Scientist: The binder covers a patch of helix, loop and strand on a putative pterin-4-alpha-carbinolamine dehydratase.

The target sequence is: MEIQAPEQLIGKKCKPCEGGVEPCTTPQAQQQLERLDGWYLTEGGQRIRKDWTVKNFMEGMDFFNRVAEIAEDDGHHPDLHIAGYRNISIELWTHAIGGLSENDFILAAKIDKTAP

The starting minibinder, 94 residues long, is: SKEELKKKIIKLIKKTEKEMKKIPNKDTESIYKLFKSSAKNVKKKRDKSPLQQIRAMLYYLRELIKLSDDKTAKEYRKLLKEFEKLEKKLLKAQ

Predicted starting complex, target first:
């Protein structure tokens, strides 16, 4: 995977990711994350996660609805978490390969553009 | 001020990294490297939010606690509480 600026990632559309494709290595993911802010590796390098604290529950739900629209348009879906009514996290990974693909970074960049 | 908080974060990072060096362990080495990467961003990257880097560092410190013996985990929990206080101050300063 080539390291891309956020503007390049946002201009892309997620593609179906079939099994047999190699996940991004931890060094590759770390290099890509240098171009993003706040996304960090979890699950031994298999996932990326970002956290927000929003004003209230409805701001979080509104944000999640914007993320849902992006996810449906691109055909790639994150894990969405809200706890303590206003503490939210979004986690991205590609189930088909058990790790990170370009799709995860495309979605991360698009999510950043719609963040509260 | 955000600059005073950043200085406090850097001091806490140094204290934490000193503690992490006392514990050579294959299982924790990769987590320590990720913590160091986030710490470097606080020290050197102006386009990286200290709040976001602290949140990553909190995650990694919690993972290290899970993998540590009771004595080491106790020391890490003290440091974790200090990072949590700084996170709250940064969130309010936003």
């Amino acid at each position: 995977m080539e390291i891309q600026a956020p503007e390049q990632l946002i201009g892309k559309k997620c593609k179906p990711c079939e099994g047999g494709v190699e996940p991004c290595t931890t060094p590759q993911a770390q290099q890509q994350l240098e171009r993003l802010d706040g996304w960090y590796l979890t699950e031994g390098g298999q996932r990326i996660r970002k956290d927000w604290t929003v004003k209230n529950f409805m701001e979080g739900m509104d944000f999640f609805n914007r993320v849902a629209e992006i996810a449906e348009d691109d055909g790639h879906h994150p894990d969405l978490h809200i706890a303590g009514y206003r503490n939210i996290s979004i986690e991205l990974w590609t189930h088909a390969i058990g790790g990170l693909s370009e799709n995860d970074f495309i979605l991360a960049a698009k999510i950043d553009k719609t963040a509260p | 001020s955000k600059e005073e908080l950043k200085k406090k974060i850097i001091k806490l990072i140094k204290k934490t990294e000193k503690e992490m060096k006392k514990i050579p362990n294959k299982d924790t080495e990769s987590i320590y490297k990720l913590f160091k990467s986030s710490a470097k961003n606080v020290k050197k990257k102006r386009d990286k939010s200290p709040l976001q880097q602290i949140r990553a560092m909190l995650y990694y410190l919690r993972e290290l606690i899970k993998l540590s013996d009771d004595k080491t985990a106790k020391e890490y929990r003290k440091l974790l509480k200090e990072f949590e206080k700084l996170e709250k101050k940064l969130l309010k300063a936003q």

How do we compare swaps in this binder?

Colleague: Each design is made from the running best, initially the starting sequence, and compared with it. All structures and outcomes here are computed, not measured.

Scientist: Binder L34 rests against target Q30 and L41, and binder L91 against target T53. Do L34→V and L91→H hurt binding?

Colleague: Yes, predicted binding suffers badly, and no reliable pose emerges. Valine has less reach and histidine is more polar, so either could weaken a leucine's packing.

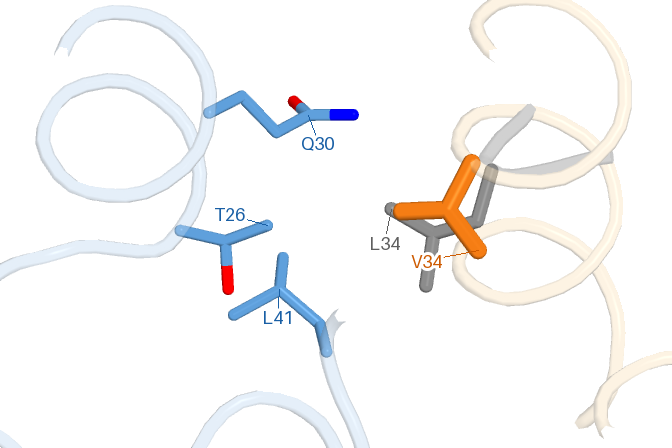
L34→V near target Q30 and L41, with the old side chain gray, the new one orange and target residues blue. In every panel, a dashed line is a polar contact in that particular model; some don't hold up in repeat predictions, and the text doesn't count them.

Scientist: Judge L34→F with Q52→S, where the glutamine lies against target G38. Does binding drop?

Colleague: Yes, it drops steeply in the prediction. The binder's placement is uncertain. Phenylalanine might crowd target Q30 and L41, but this pair doesn't separate the swaps.

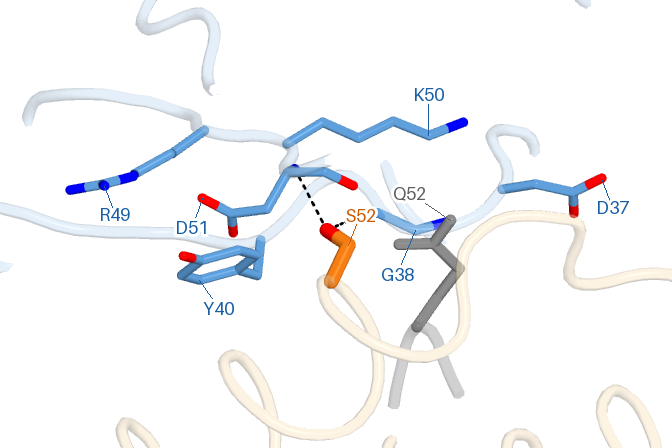
Q52→S near target G38, Y40 and D51.

Scientist: Binder Q53 grazes target D37 and G38, while binder Y60 leans on target Y40 and hydrogen-bonds to the L41 backbone. Do L34→Y, Q53→N and Y60→L make it stick better?

Colleague: No, modelled binding is far worse, with no dependable pose. Leucine cannot supply the tyrosine's hydrogen bond, which may contribute.

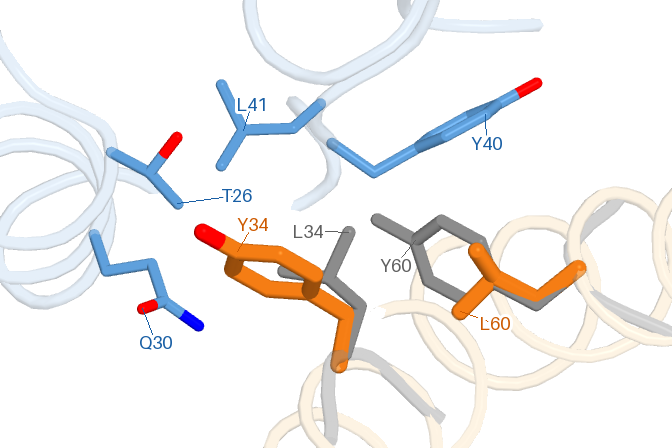
L34→Y and Y60→L near target Q30, Y40 and L41.

Scientist: Binder K33 has no steady contact. Binder K48 hydrogen-bonds to the target backbone at L33, E34 and L36 and touches E34 and D37. Binder R55 hydrogen-bonds to target T53 and the D51 backbone. Do K33→T, K48→Y and R55→K hurt?

Colleague: No, predicted binding is essentially unchanged, and the swaps aren't kept. The threonine makes no steady contact, and the tyrosine retains the backbone bond to target E34. The new lysine bonds to target T53 and lies along D51 and W52. A long, positive side chain may preserve much of arginine's role.

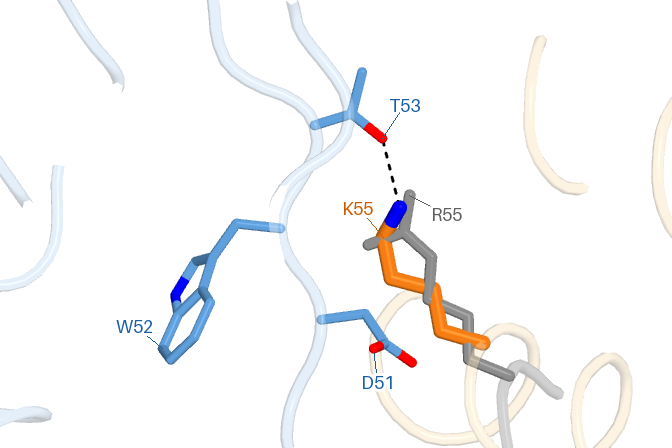
R55→K near target D51, W52 and T53.

Scientist: Binder D47 brushes target D37, and binder Y59 covers target Y40 and T42. With D47→F, K48→H and Y59→M, does binding drop?

Colleague: Yes, computed binding falls sharply, and the binder sits differently. The histidine meets target D51 and N87 and bonds to the W52 backbone, the methionine meets target L41 and G44, and the phenylalanine finds no steady partner. These contacts apparently cannot replace the original arrangement.

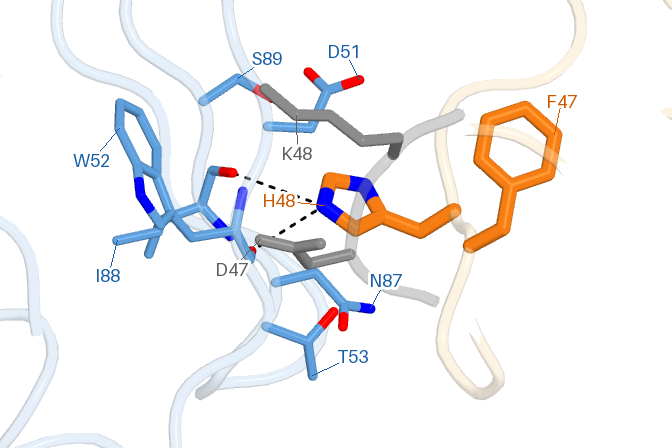
K48→H and D47→F with target D51, W52 and N87.

Scientist: Do K48→R, Q52→T and Y60→L improve the grip where the old residues meet target E34, G38 and Y40, respectively?

Colleague: No, binding is expected to be much weaker, and there is no trustworthy pose. Arginine keeps the charge, but threonine is less comfortable in a helix and leucine lacks the ring and hydroxyl. Any of the swaps could matter.

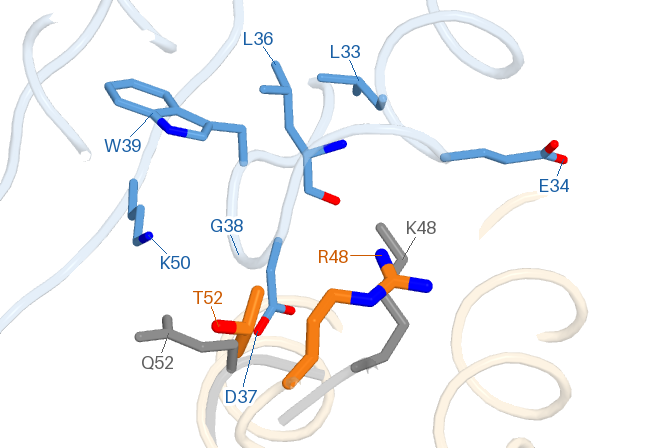
K48→R and Q52→T near target E34, D37 and G38.

Scientist: The backbone of binder S49 hydrogen-bonds to target D37. Does S49→I hurt, combined with K48→R and Y60→W?

Colleague: Yes, severely, according to the prediction. No clear pose forms. Branched isoleucine might distort the binder's loop, or tryptophan might fit poorly beside target Y40.

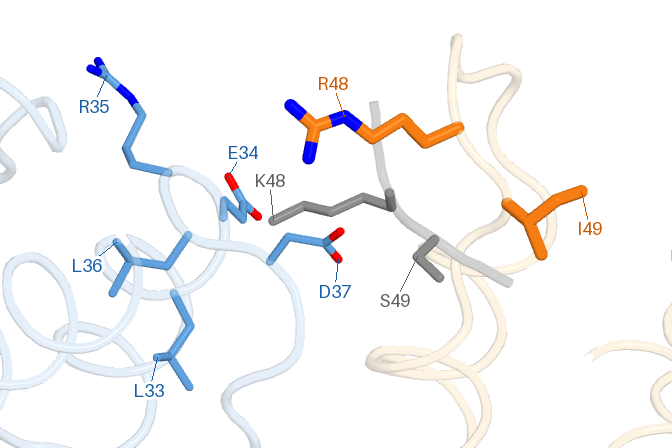
K48→R and S49→I near target E34, L36 and D37.

Scientist: Judge K48→L with Y60→M, replacing side chains that both hydrogen-bond to the target backbone. Does binding drop?

Colleague: Yes, predicted binding plunges, leaving the placement unresolved. Neither new side chain can donate a hydrogen bond, which plausibly matters against exposed backbone.

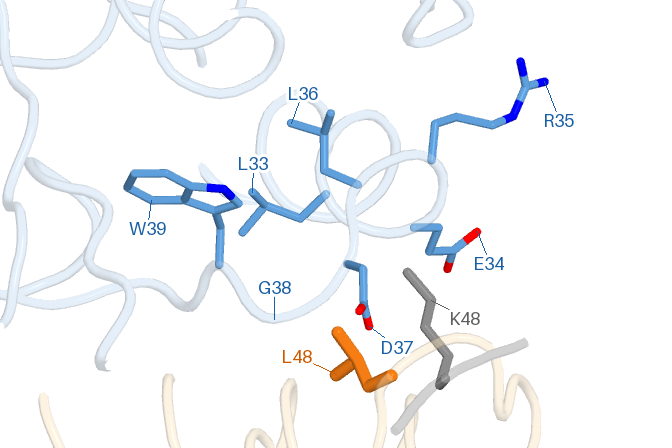
K48→L near target L33, E34 and L36.

Scientist: Binder A56, on the third helix, nestles against target Y40, and binder L91, on the fourth, touches target T53. Do A56→S and L91→A make it stick better?

Colleague: No, modelled binding is much worse. Serine still touches target Y40, but the new alanine loses target T53, and binder R55 loses its bond to the target D51 backbone. Burying a hydroxyl or removing the leucine's support could be responsible.

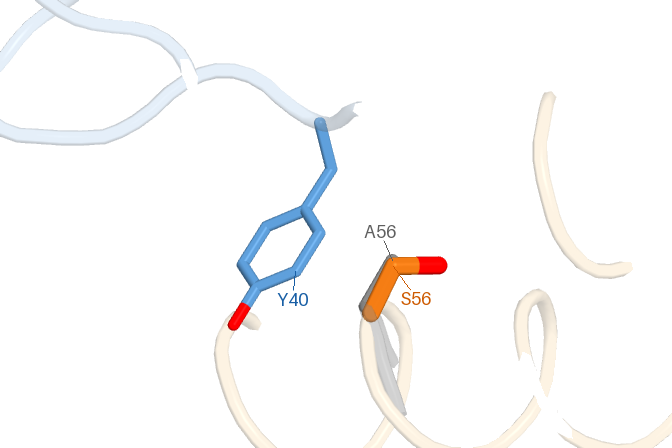
A56→S beside target Y40.

Scientist: Do L34→G, S49→R and L91→K hurt, at the positions facing target L41, D37 and T53?

Colleague: Yes, the predicted loss is large, with no credible pose. Glycine removes a packing side chain and can loosen a helix, though the added positive charges may also interfere.

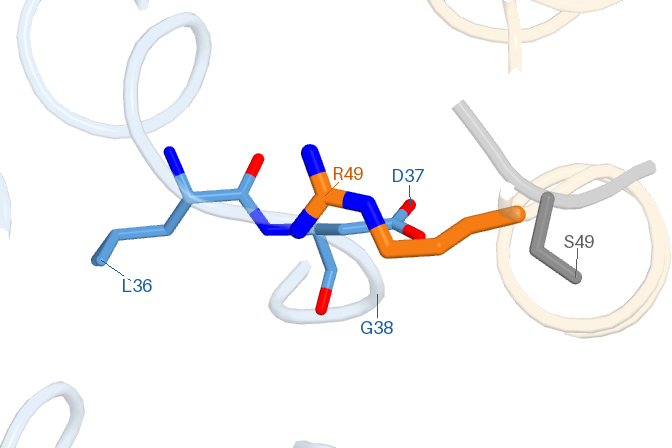
S49→R near target L36, D37 and G38.

Scientist: Take Q53→E, at the edge of target D37 and G38, with A56→F, against target Y40. Does binding drop?

Colleague: Yes, it drops a long way in the model. Without a reliable pose, I can only infer that glutamate repels target D37 or that phenylalanine overfills the alanine's space.

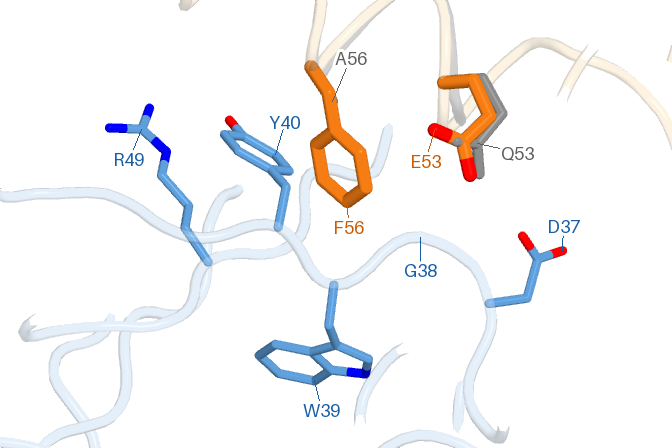
A56→F and Q53→E near target D37, G38 and Y40.

Scientist: Do S49→N and R55→N help, where the old residues bond to target D37 and to target D51 and T53?

Colleague: No, computed binding is far weaker. Binder N49 has no steady contact, and binder N55 only rests on target D51. Binder K48 also loses its bonds to target L33 and L36 and its packing with E34. Asparagine may be too short at 55, and the loop may shift.

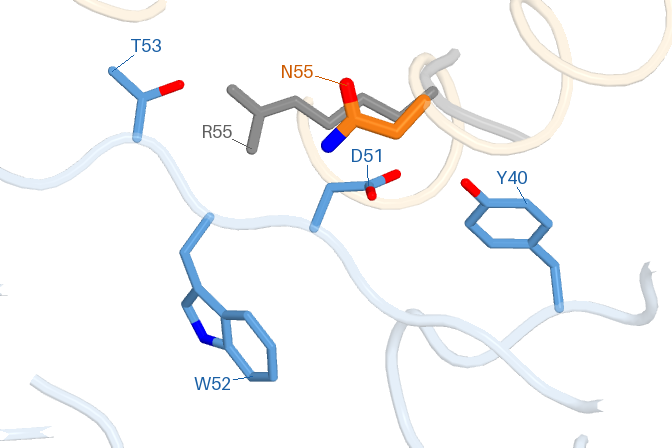
R55→N near target D51, W52 and T53.

Scientist: At those same positions, do S49→Y and R55→D hurt, together with Y59→F over target Y40 and T42?

Colleague: Yes, predicted binding deteriorates greatly, and the pose is undetermined. Aspartate would put negative charge near target D51, a plausible but unisolated cause.

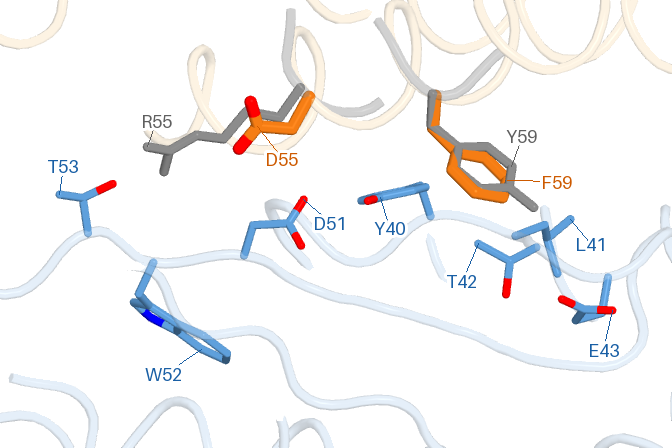
Y59→F and R55→D near target Y40, T42 and D51.

Scientist: Judge D47→N, on the fringe of target D37, with R55→V, opposite target D51 and T53. Does binding drop?

Colleague: Yes, the model shows a heavy drop and no settled placement. Valine's short, nonpolar side chain cannot reproduce arginine's hydrogen bonds, which may be the larger cost.

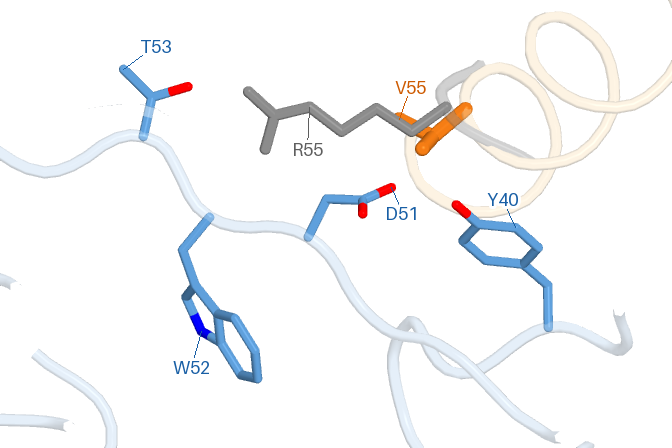
R55→V near target D51, W52 and T53.

Scientist: Binder Y59 and Y60 both press on target Y40. Do Y59→Q and Y60→W make it stick better?

Colleague: No, expected binding is much poorer, with no convincing pose. Removing one ring and enlarging the other probably spoils the fit. The starting design remains the running best.

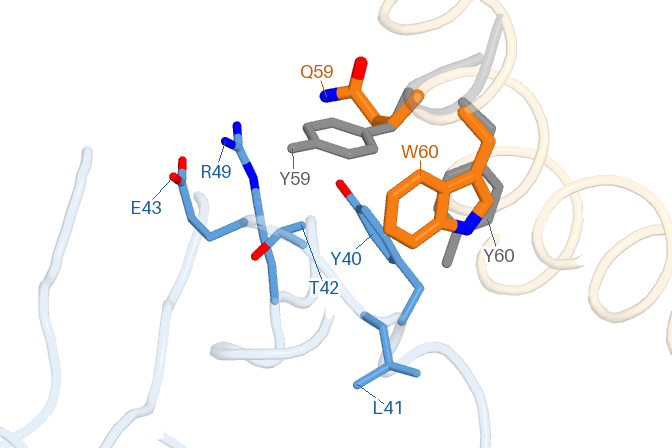
Y60→W and Y59→Q near target Y40, L41 and T42.

Scientist: Binder Q52 sits against target G38, and binder Q53 skims target D37 and G38. Do Q52→S and Q53→N hurt?

Colleague: No, they help predicted binding, and this becomes the running best. Serine fits against target G38 and D51 and hydrogen-bonds to both backbones, while asparagine only grazes G38. Binder L51 gains packing with target W52 and T53, and binder R55 with target D51. In exchange, binder L34 loses target L41, and binder K48 loses its bonds to target L33 and E34.

Shorter side chains may let the helix settle closer to the target strand. Each swap appeared earlier in a much weaker design, so the accompanying swaps seem to matter.

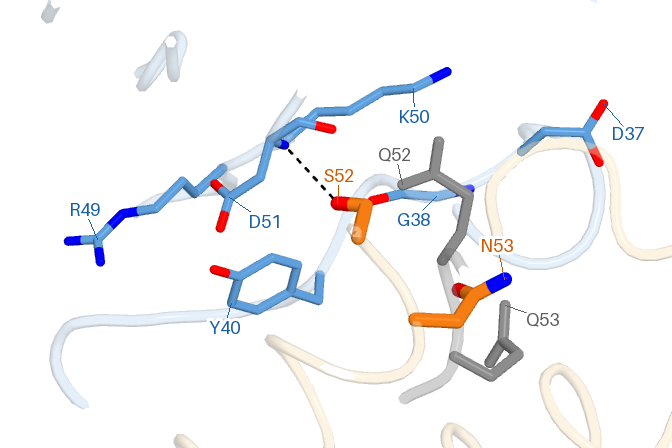
Q52→S and Q53→N near target D37, G38 and D51.

Scientist: Binder S30 and Y32, on the second helix, have no steady target contact, and the terminal Q94 just reaches target T53. With S30→I, Y32→I and Q94→I, does binding drop?

Colleague: No, it climbs in the prediction, and all three join the running best. Binder I30 packs against target T26 and Q30, binder I32 has no steady contact, and binder I94 brushes target T53 and R86. Binder L34 regains target L41, binder N53 bonds to target D37, and binder Y60 gains packing with target Y40, although binder L91 loses target T53. Extra coverage of the target helix by isoleucine is a likely contributor, but no swap is tested alone.

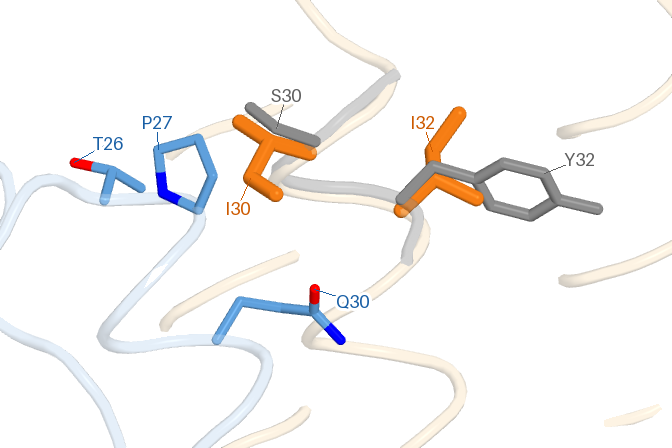
S30→I and Y32→I with target T26, P27 and Q30.

Scientist: Now binder L34 touches target Q30 and L41, and binder S52 bridges target G38 and D51. Binder Y59 covers target Y40 and T42 and bonds to the E43 backbone. Do L34→Y, S52→R and Y59→F make it stick better?

Colleague: No, predicted binding is far worse, without a dependable pose. Arginine is probably too large for the serine's niche, phenylalanine lacks the bonding hydroxyl, and tyrosine may crowd the leucine's site.

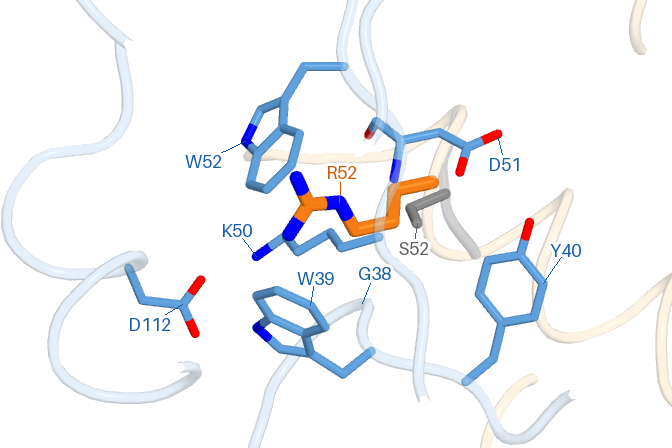
S52→R near target G38, Y40 and D51.

Scientist: Which design is best overall?

Colleague: The one carrying S30→I, Y32→I, Q52→S, Q53→N and Q94→I, predicted to bind far better than the start.

Its sequence is: SKEELKKKIIKLIKKTEKEMKKIPNKDTEIIIKLFKSSAKNVKKKRDKSPLSNIRAMLYYLRELIKLSDDKTAKEYRKLLKEFEKLEKKLLKAI

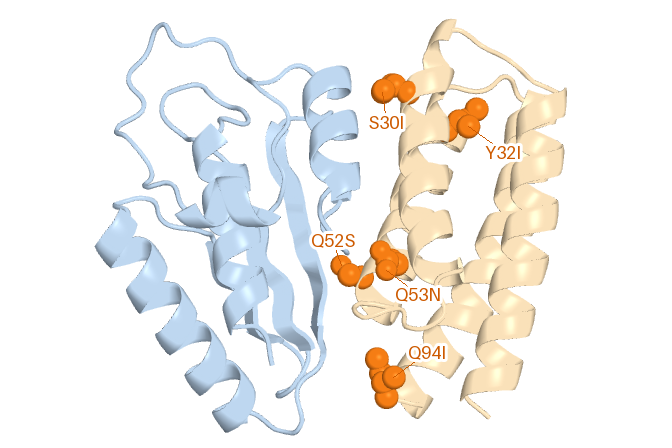
The final complex, with the target pale blue, the binder pale orange and side chains that differ from the start as orange spheres.

Scientist: What does this target want from a binder?

Colleague: The predictions favor a third helix that fits closely around target G38, Y40 and D51. On the binder, that means a small hydrogen-bonding serine at 52, alanine at 56, and tyrosines at 59 and 60, whose rings meet target Y40 while they bond to the target backbone. Binder position 55 suits a long, positive side chain, with arginine forming a salt bridge to target D51.

Around that core, the models favor aliphatic packing, with binder I30 and L34 by target Q30 and binder L51 on target W52. Binder N41, S49 and N53 supply hydrogen bonds to target D37, although binder D47 leaves a like charge nearby.

The predictions argue against bulk at binder 52 or 56, short or acidic residues at 55, and replacing L34 or either tyrosine. Because the swaps always come in groups, each of those preferences remains an inference.